Designing a Minibinder for Trypanozoon Calmodulin

The target was a putative calmodulin from Trypanozoon, and the design was a 71-residue minibinder. Its site combined hydrophobic helical surfaces with charged side chains and loops. All structures and binding outcomes described here were computed rather than measured.

Target sequence: MSFPKEWTDTWNLFDDRRSGSVTHSDVKHIIRSLGRRYTEAEFNELLHDIPDPIPYQSFVEIMQKPYNGPTEDDLRTALRAFDGNDSGQLKLSELITLLTSLGEKMPEAEVKQLLSEVHTNEDGRVNIDDLARFLCTPLPTTQPDIAELQKQLAGIS

Starting binder: SRSRRSRAGMTLREQLKEFLRDSPSRRQYLVANIVAIYEEAKRELEASGLPGDPDDPQALYVVRQLMLAAQ

Folding the sequences together gives this model.
Amino acid sequence: MSFPKEWTDTWNLFDDRRSGSVTHSDVKHIIRSLGRRYTEAEFNELLHDIPDPIPYQSFVEIMQKPYNGPTEDDLRTALRAFDGNDSGQLKLSELITLLTSLGEKMPEAEVKQLLSEVHTNEDGRVNIDDLARFLCTPLPTTQPDIAELQKQLAGIS
Amino acid sequence: SRSRRSRAGMTLREQLKEFLRDSPSRRQYLVANIVAIYEEAKRELEASGLPGDPDDPQALYVVRQLMLAAQ
Repeated sequence: MSFPKEWTDTWNLFDDRRSGSVTHSDVKHIIRSLGRRYTEAEFNELLHDIPDPIPYQSFVEIMQKPYNGPTEDDLRTALRAFDGNDSGQLKLSELITLLTSLGEKMPEAEVKQLLSEVHTNEDGRVNIDDLARFLCTPLPTTQPDIAELQKQLAGIS
Repeated sequence: SRSRRSRAGMTLREQLKEFLRDSPSRRQYLVANIVAIYEEAKRELEASGLPGDPDDPQALYVVRQLMLAAQ
């Protein structure tokens, strides 16, 4: 069966001993780095019958499942639903409150760090389309050291 | 530039793994959580039996405030 080379390249980066397995923690990072936007609850379902550490074949089987969400458009829809005034903008502080108080309740310091580069206007608001684009843009060509690391990852194969 | 020095004791492979464990992974988790919160709010509105369009921002705002108050 043929699958994208980047799946194996990213896996091989984490499985540096070539043991054929990685931890559950690392496989989540691998899968998310490959663009799959899963919550912890969704990972619990994906991994619940799989040993820790997880074998390579199980990782491939997870990646071969149809991936149904979320897209940048799904994020835009969700953000617009939180814009009760239909202004096209959100207060960043309200988004932080939602993420820390609802759902899986992410730690505030982590949410603030992830959103620290987001441009807000003088009222602390961010444009919804800009925010969706920023969060969904593959990371990151804007930091020279990071671009070089991604180039080296691509060359590992 | 001297700013391109690797961290003491870290190989390039270790640096790449640390990078992938940080912003790329955590942004995907952040996006997943935003959308999951919206989907839960939408389900709560539909289950409440309240009249209104589940995609109406005003109705979802009310449900969001109720969910926050329940915490």

The binder's first helix ran from target Leu13 and Phe14 to a hydrophobic patch around Leu75, Leu99 and Leu135, while its second helix rested near target Phe82 and Leu102. Each variant was built on the incumbent, the best design up to that point, and compared with it. Replacements always refer to the binder, and the partners they contacted belong to the target.

Binding was first evaluated for serine 3 to proline with leucine 16 to glutamine, which was predicted neither to help nor to hurt. Position 3 had no lasting contact in either form. Gln16 kept target Leu13 and exchanged Leu149 and Leu153 for Ile146, suggesting that this greasy spot could accept a polar side chain.

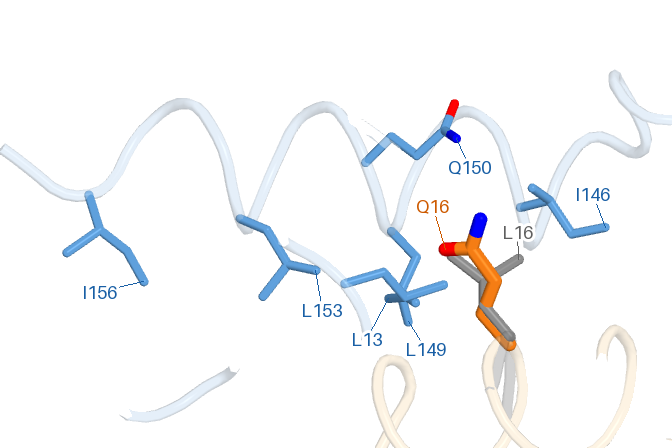
Leucine 16 to glutamine near target Leu13, Ile146 and Leu149, with the old side chain gray, the new one orange and target residues blue. Only one of the repeated predictions is pictured each time, with dashes for its possible hydrogen bonds; some don't hold up in repeat predictions, and the text doesn't count them.

With leucine 30 to isoleucine, isoleucine 34 to serine and leucine 60 to phenylalanine, the modelled complex seemed about as tightly bound. Ile30 retained the leucine's hydrophobic partners except Leu115, and Phe60 stayed on Ala81. Ser34 only grazed the leucine-rich pocket that isoleucine had occupied. Such a loss usually costs binding, and the contacts did not clearly explain the tolerance.

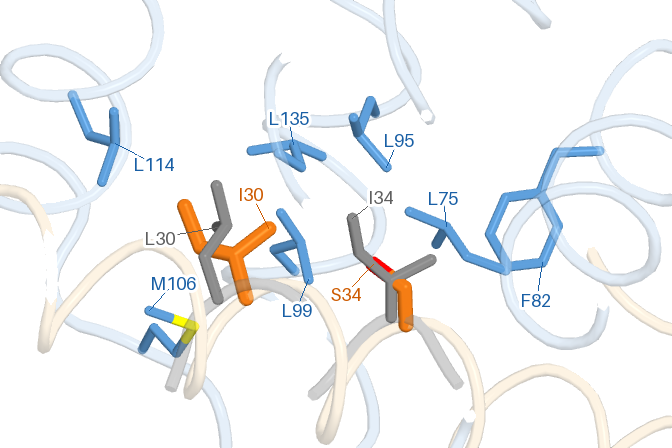
Leucine 30 to isoleucine and isoleucine 34 to serine among target Leu75, Leu99, Met106 and Leu135.

One would expect the variant with leucine 20 to valine, arginine 21 to tyrosine and asparagine 33 to isoleucine to bind about as tightly as the incumbent. Val20 left Phe14 and Ser33 for Leu139 and Ile146. Tyr21 gave up the Asp26 salt bridge but lay against Leu13 and Phe14 and hydrogen-bonded to Gln150. Ile33 traded Met106 for Thr39, Leu99 and Glu104. Gains and losses may have cancelled.

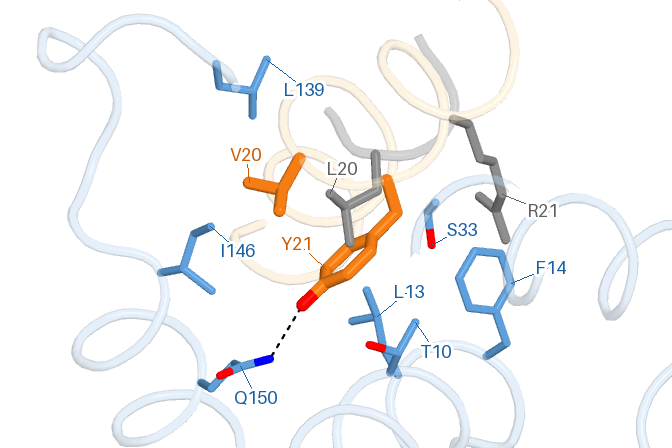
Arginine 21 to tyrosine and leucine 20 to valine near target Phe14, Leu139 and Gln150, with the old binder overlaid on the new pose.

Leucine 16 to tyrosine, arginine 21 to lysine and arginine 64 to lysine together left predicted binding much the same. Tyr16 added Gln150 to the leucine's partners, and Lys21 preserved the positive charge that paired with Asp26. Lys64 still lay on Phe82 and Leu98, though without arginine's hydrogen bond to the Phe82 backbone.

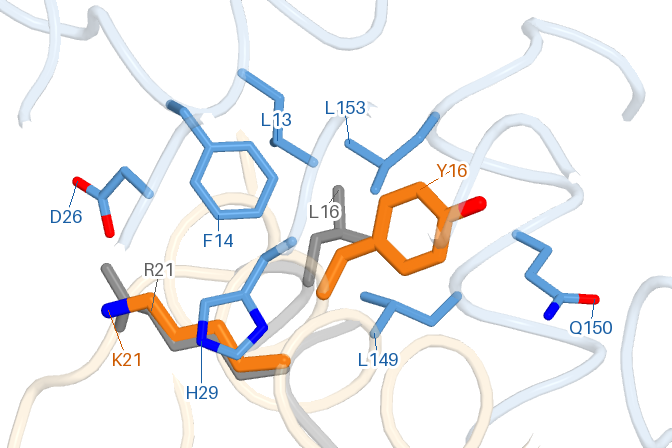
Leucine 16 to tyrosine and arginine 21 to lysine beside target Leu13, Asp26 and Leu149.

With leucine 16 to isoleucine, alanine 32 to glycine and isoleucine 37 to valine, the complex seemed just as tightly bound in the prediction. Ile16 swapped Leu153 for Ile146. Lacking a methyl group, Gly32 merely brushed Arg37 and Thr39, while the shorter Val37 lost Leu99 but held Phe82 and Leu102. Modest trimming appeared tolerable here.

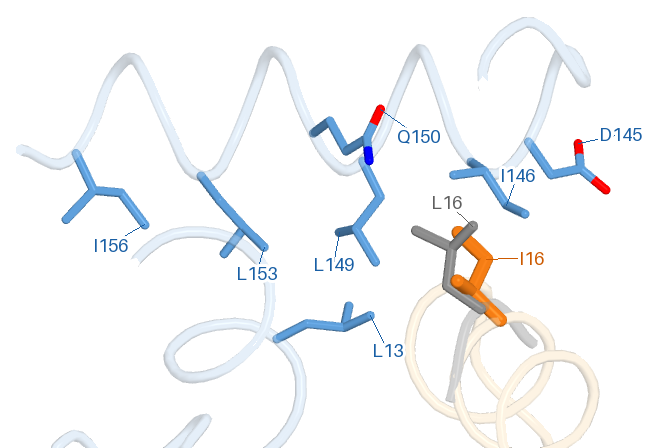
Leucine 16 to isoleucine near target Leu13, Ile146 and Leu149.

One would expect the variant with proline 24 to glycine and tyrosine 29 to arginine to bind more tightly than the incumbent. Tyr29 had hydrogen-bonded to Glu104 and touched Thr39, Glu40 and Met106. Arg29 instead formed a salt bridge with Glu110, although it sat near the like-charged target Arg32. Gly24 nearly let go of Leu139, but removing a proline may have let the helix settle differently. Neither replacement was tested alone, and both were carried forward in the new incumbent.

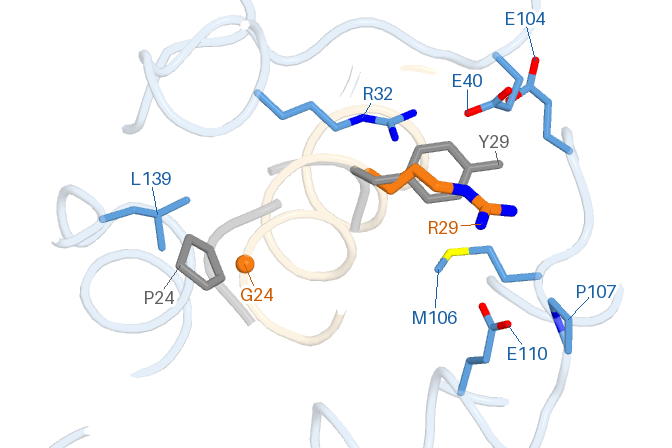
Tyrosine 29 to arginine and proline 24 to glycine near target Arg32, Glu110 and Leu139.

Binding was next evaluated for lysine 17 to arginine with arginine 26 to valine, which made little predicted difference. Arg17 kept the Asp16 salt bridge and added a hydrogen bond to the Leu13 backbone, while binder Arg13 lost its own backbone bonds. Val26 still touched Glu110 and Leu114 but could not form a salt bridge.

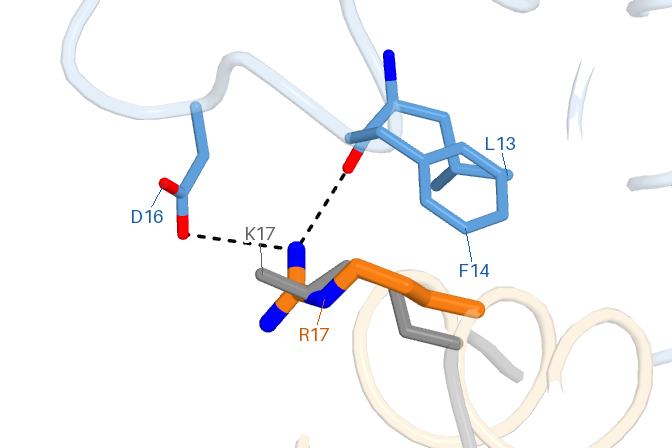
Lysine 17 to arginine beside target Leu13, Phe14 and Asp16.

With arginine 26 to leucine and alanine 36 to histidine, the modelled complex seemed no tighter or looser. Leu26 likewise kept Glu110 and Leu114 without the charge pairing, and His36 leaned on Thr39, which alanine had scarcely reached. The salt bridge from position 26 again looked dispensable.

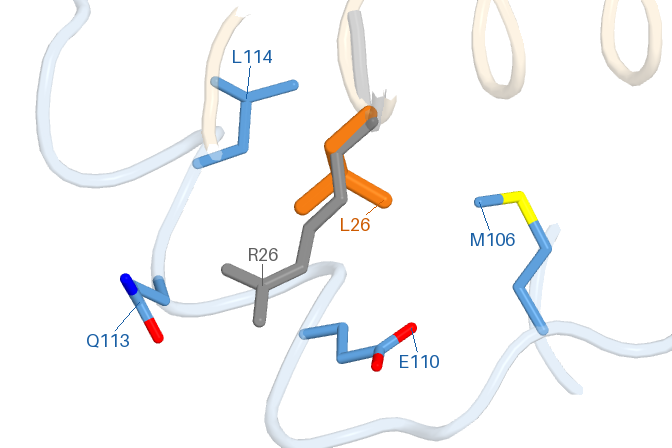
Arginine 26 to leucine beside target Glu110 and Leu114.

One would expect the variant with arginine 7 to tyrosine, leucine 16 to glutamine and arginine 64 to isoleucine to bind more tightly than the incumbent. Position 7 had no persistent partner before or after. Gln16 kept Leu13 and moved from Pro140 and Leu149 to Pro144. Ile64 gave up Leu98 and the backbone hydrogen bond to Phe82 and nestled against Ala81 and the Phe82 side of the site, a plausible fit for a compact hydrophobic residue. Since Gln16 had appeared earlier without a gain, the other replacements or the changed background may have mattered, but none was isolated. All three passed into the new incumbent.

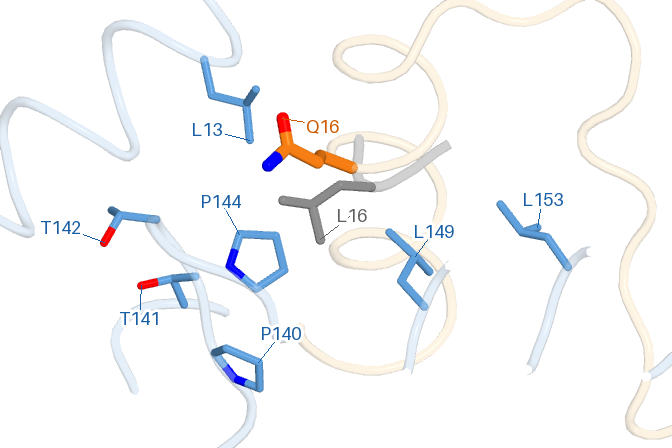
Leucine 16 to glutamine near target Leu13, Pro140 and Pro144.

Glutamine 16 to arginine, arginine 26 to leucine and isoleucine 64 to leucine were jointly predicted neither to help nor to hurt. Arg16 kept the glutamine's partners, and Leu26 exchanged the Glu110 salt bridge for contact with Leu114. Leu64 held Ala81 and Phe82 and also reached Leu98, so either aliphatic side chain seemed to suit that surface.

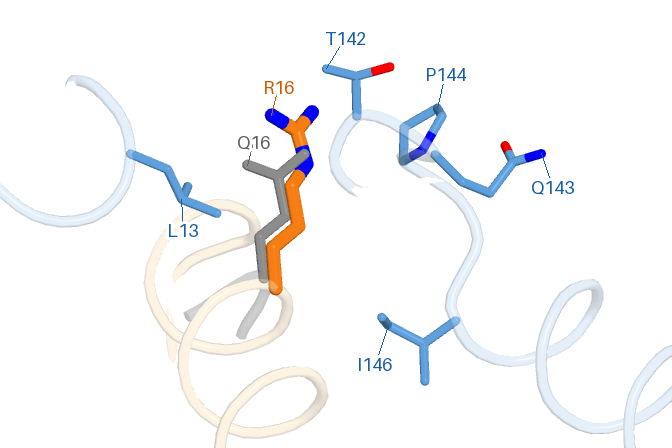
Glutamine 16 to arginine near target Leu13 and Pro144.

With leucine 12 to proline and serine 23 to asparagine, the modelled complex seemed about as tightly bound. Pro12 lost the leucine's contact with Ile146, and Asn23, like serine, only skimmed the target around Leu139. Both positions were probably peripheral.

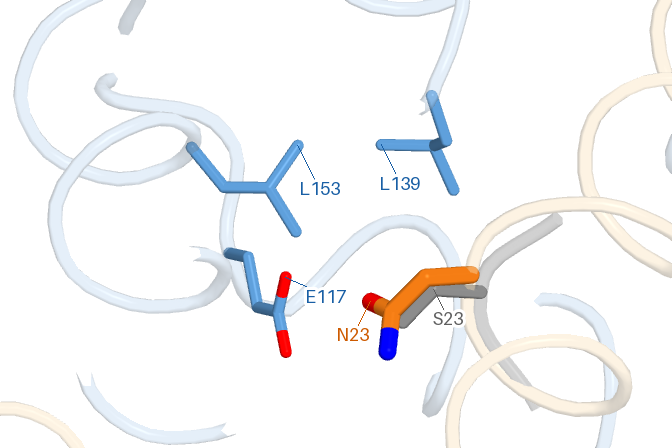
Serine 23 to asparagine near target Glu117, Leu139 and Leu153.

One would expect similarly tight binding from the variant with arginine 2 to lysine, lysine 17 to arginine and phenylalanine 19 to leucine. Position 2 lost a faint touch on Ser116, and the smaller Leu19 kept Leu139 but not Leu149. Arg17 again bonded to the Leu13 backbone, while binder Arg13 lost that bond and its Asp16 salt bridge, suggesting competition between the arginines.

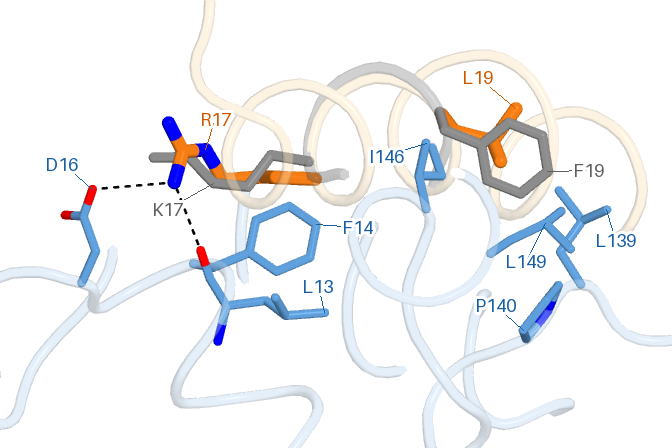
Lysine 17 to arginine and phenylalanine 19 to leucine near target Asp16, Leu139 and Leu149.

Binding was then evaluated for leucine 20 to phenylalanine, arginine 29 to lysine and isoleucine 34 to threonine, with no clear predicted change. The Phe20 ring spread beyond Phe14 and Ser33 to Thr10, Leu13, Leu139 and Pro144, while Thr34 lost Leu79 and Leu99. Lys29 formed the Glu110 salt bridge, which Arg29 no longer made in this incumbent, and binder Arg26 lost it.

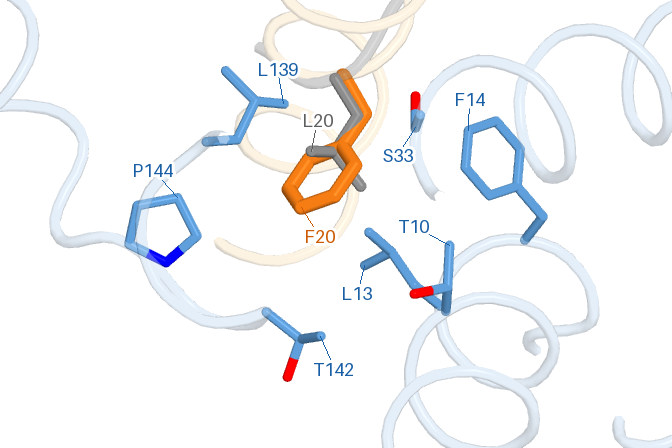
Leucine 20 to phenylalanine among target Leu13, Phe14, Ser33 and Leu139.

With leucine 20 to histidine and arginine 21 to methionine, the complex seemed as tightly bound as before in the model. His20 kept Phe14 and Ser33 and reached Leu13 and Leu139. Met21 lay on Phe14 and His29 as arginine had, without the Asp26 salt bridge, so packing there may have mattered more than charge.

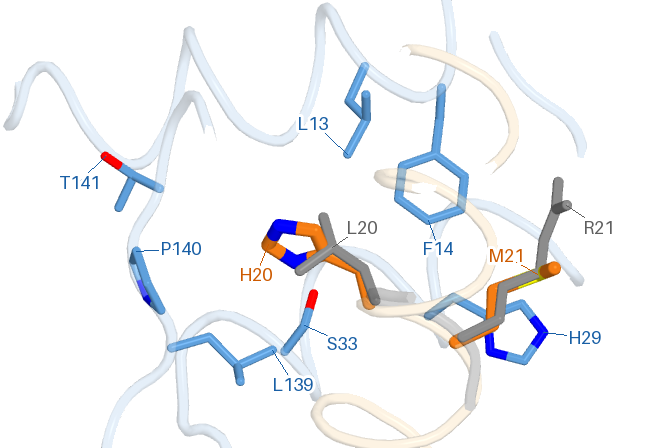
Leucine 20 to histidine and arginine 21 to methionine near target Phe14, His29 and Ser33.

One would expect the variant with glycine 24 to proline, glutamine 28 to alanine and arginine 29 to tyrosine to match the incumbent. Pro24 rested on Ser33 and Leu139, Tyr29 regained its Glu104 hydrogen bond, and Ala28 lost glutamine's bond to Arg37. Reversing both earlier replacements without a clear penalty suggested that their benefit depended on the surrounding sequence.

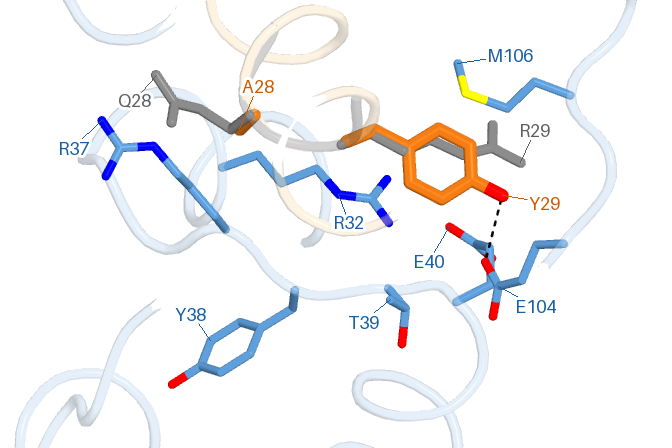
Arginine 29 to tyrosine and glutamine 28 to alanine near target Arg32, Arg37 and Glu104.

Arginine 4 to tyrosine with asparagine 33 to aspartate had little effect on predicted binding. Tyr4 touched Ile156 just as arginine had. Asp33 stayed on Met106 but brought a negative charge close to Glu104, at no evident cost.

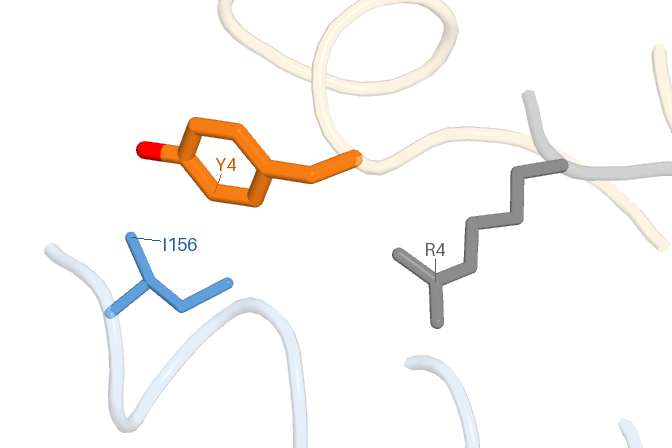
Arginine 4 to tyrosine beside target Ile156, with the old binder overlaid on the new pose.

With tyrosine 7 to histidine, glutamine 28 to asparagine and tyrosine 61 to phenylalanine, the modelled complex seemed equally tightly bound. Position 7 remained unengaged. The shorter amide of Asn28 kept the Arg37 hydrogen bond and added one to the Arg32 backbone. Phe61 retained Ala81, Phe82 and Gly84, so the hydroxyl appeared unnecessary.

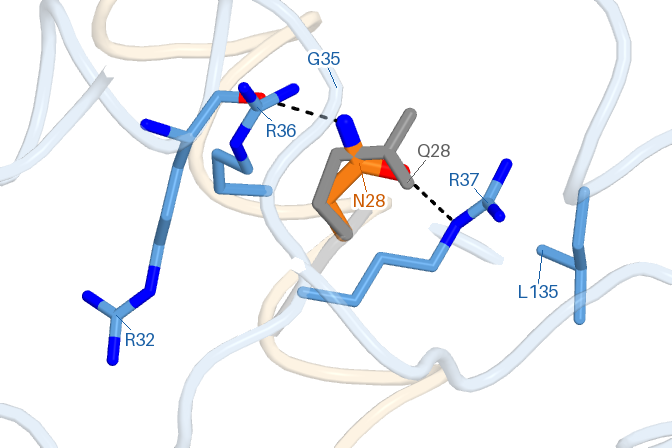
Glutamine 28 to asparagine beside target Arg32 and Arg37.

One would expect the variant with arginine 13 to phenylalanine, arginine 29 to serine and glutamate 40 to lysine to bind about as tightly as the incumbent. Phe13 sat on Leu13 and Gln143, giving up backbone hydrogen bonds and the Asp16 salt bridge. Ser29 kept only Arg32, and Lys40 lost a slight touch on Gly103. Relief of repulsion from target Arg18 and Arg32 may have offset these losses.

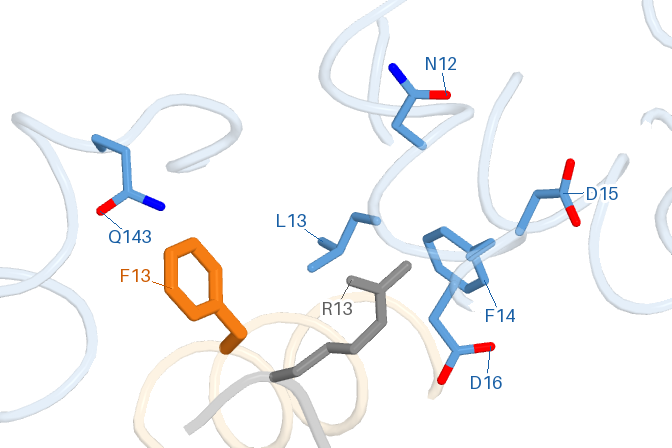
Arginine 13 to phenylalanine near target Leu13, Asp16 and Gln143.

The best design overall carried Tyr7, Gln16, Gly24, Arg29 and Ile64. It was predicted to bind far better than the starting design, with a confidently modelled interface.

Final binder: SRSRRSYAGMTLREQQKEFLRDSGSRRQRLVANIVAIYEEAKRELEASGLPGDPDDPQALYVVIQLMLAAQ

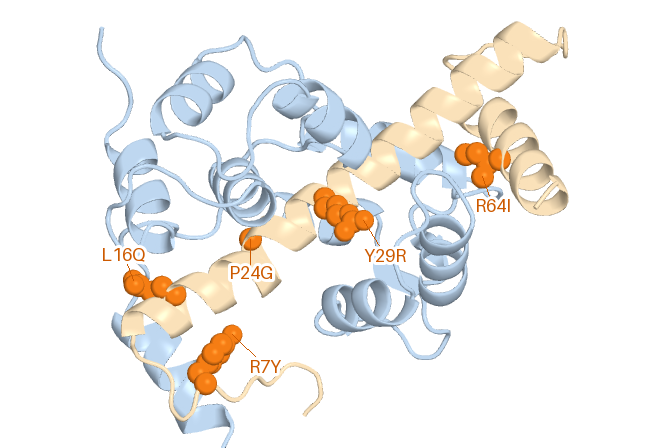
The final complex, with the target pale blue, the binder pale orange and side chains that differ from the start as orange spheres.

The predictions favored a hydrophobic face on the first helix, where binder Leu30, Val31, Ile34, Val35, Ile37 and Tyr38 covered the target surface around Leu75, Ala78, Phe82, Leu99 and Leu135, although position 34 tolerated small polar residues. On the second helix they favored an aromatic ring at 61 and isoleucine or leucine at 64 against target Phe82, with binder Met67 and Leu68 on target Leu102. Positive residues at 17 and 21 suited target Asp16 and Asp26, and an amide at 28 suited target Arg37. Positions 16, 20, 26 and 29 accepted varied chemistry.

No variant was predicted to be clearly worse, so the cautions are tentative. The predictions gave little reason to add bulk at 16 or 20, to crowd several positive residues around one target carboxylate, or to rely on any single salt bridge. They favored keeping Gly24 with Arg29, and Tyr7 with Gln16 and Ile64, as combinations whose individual contributions remained unresolved.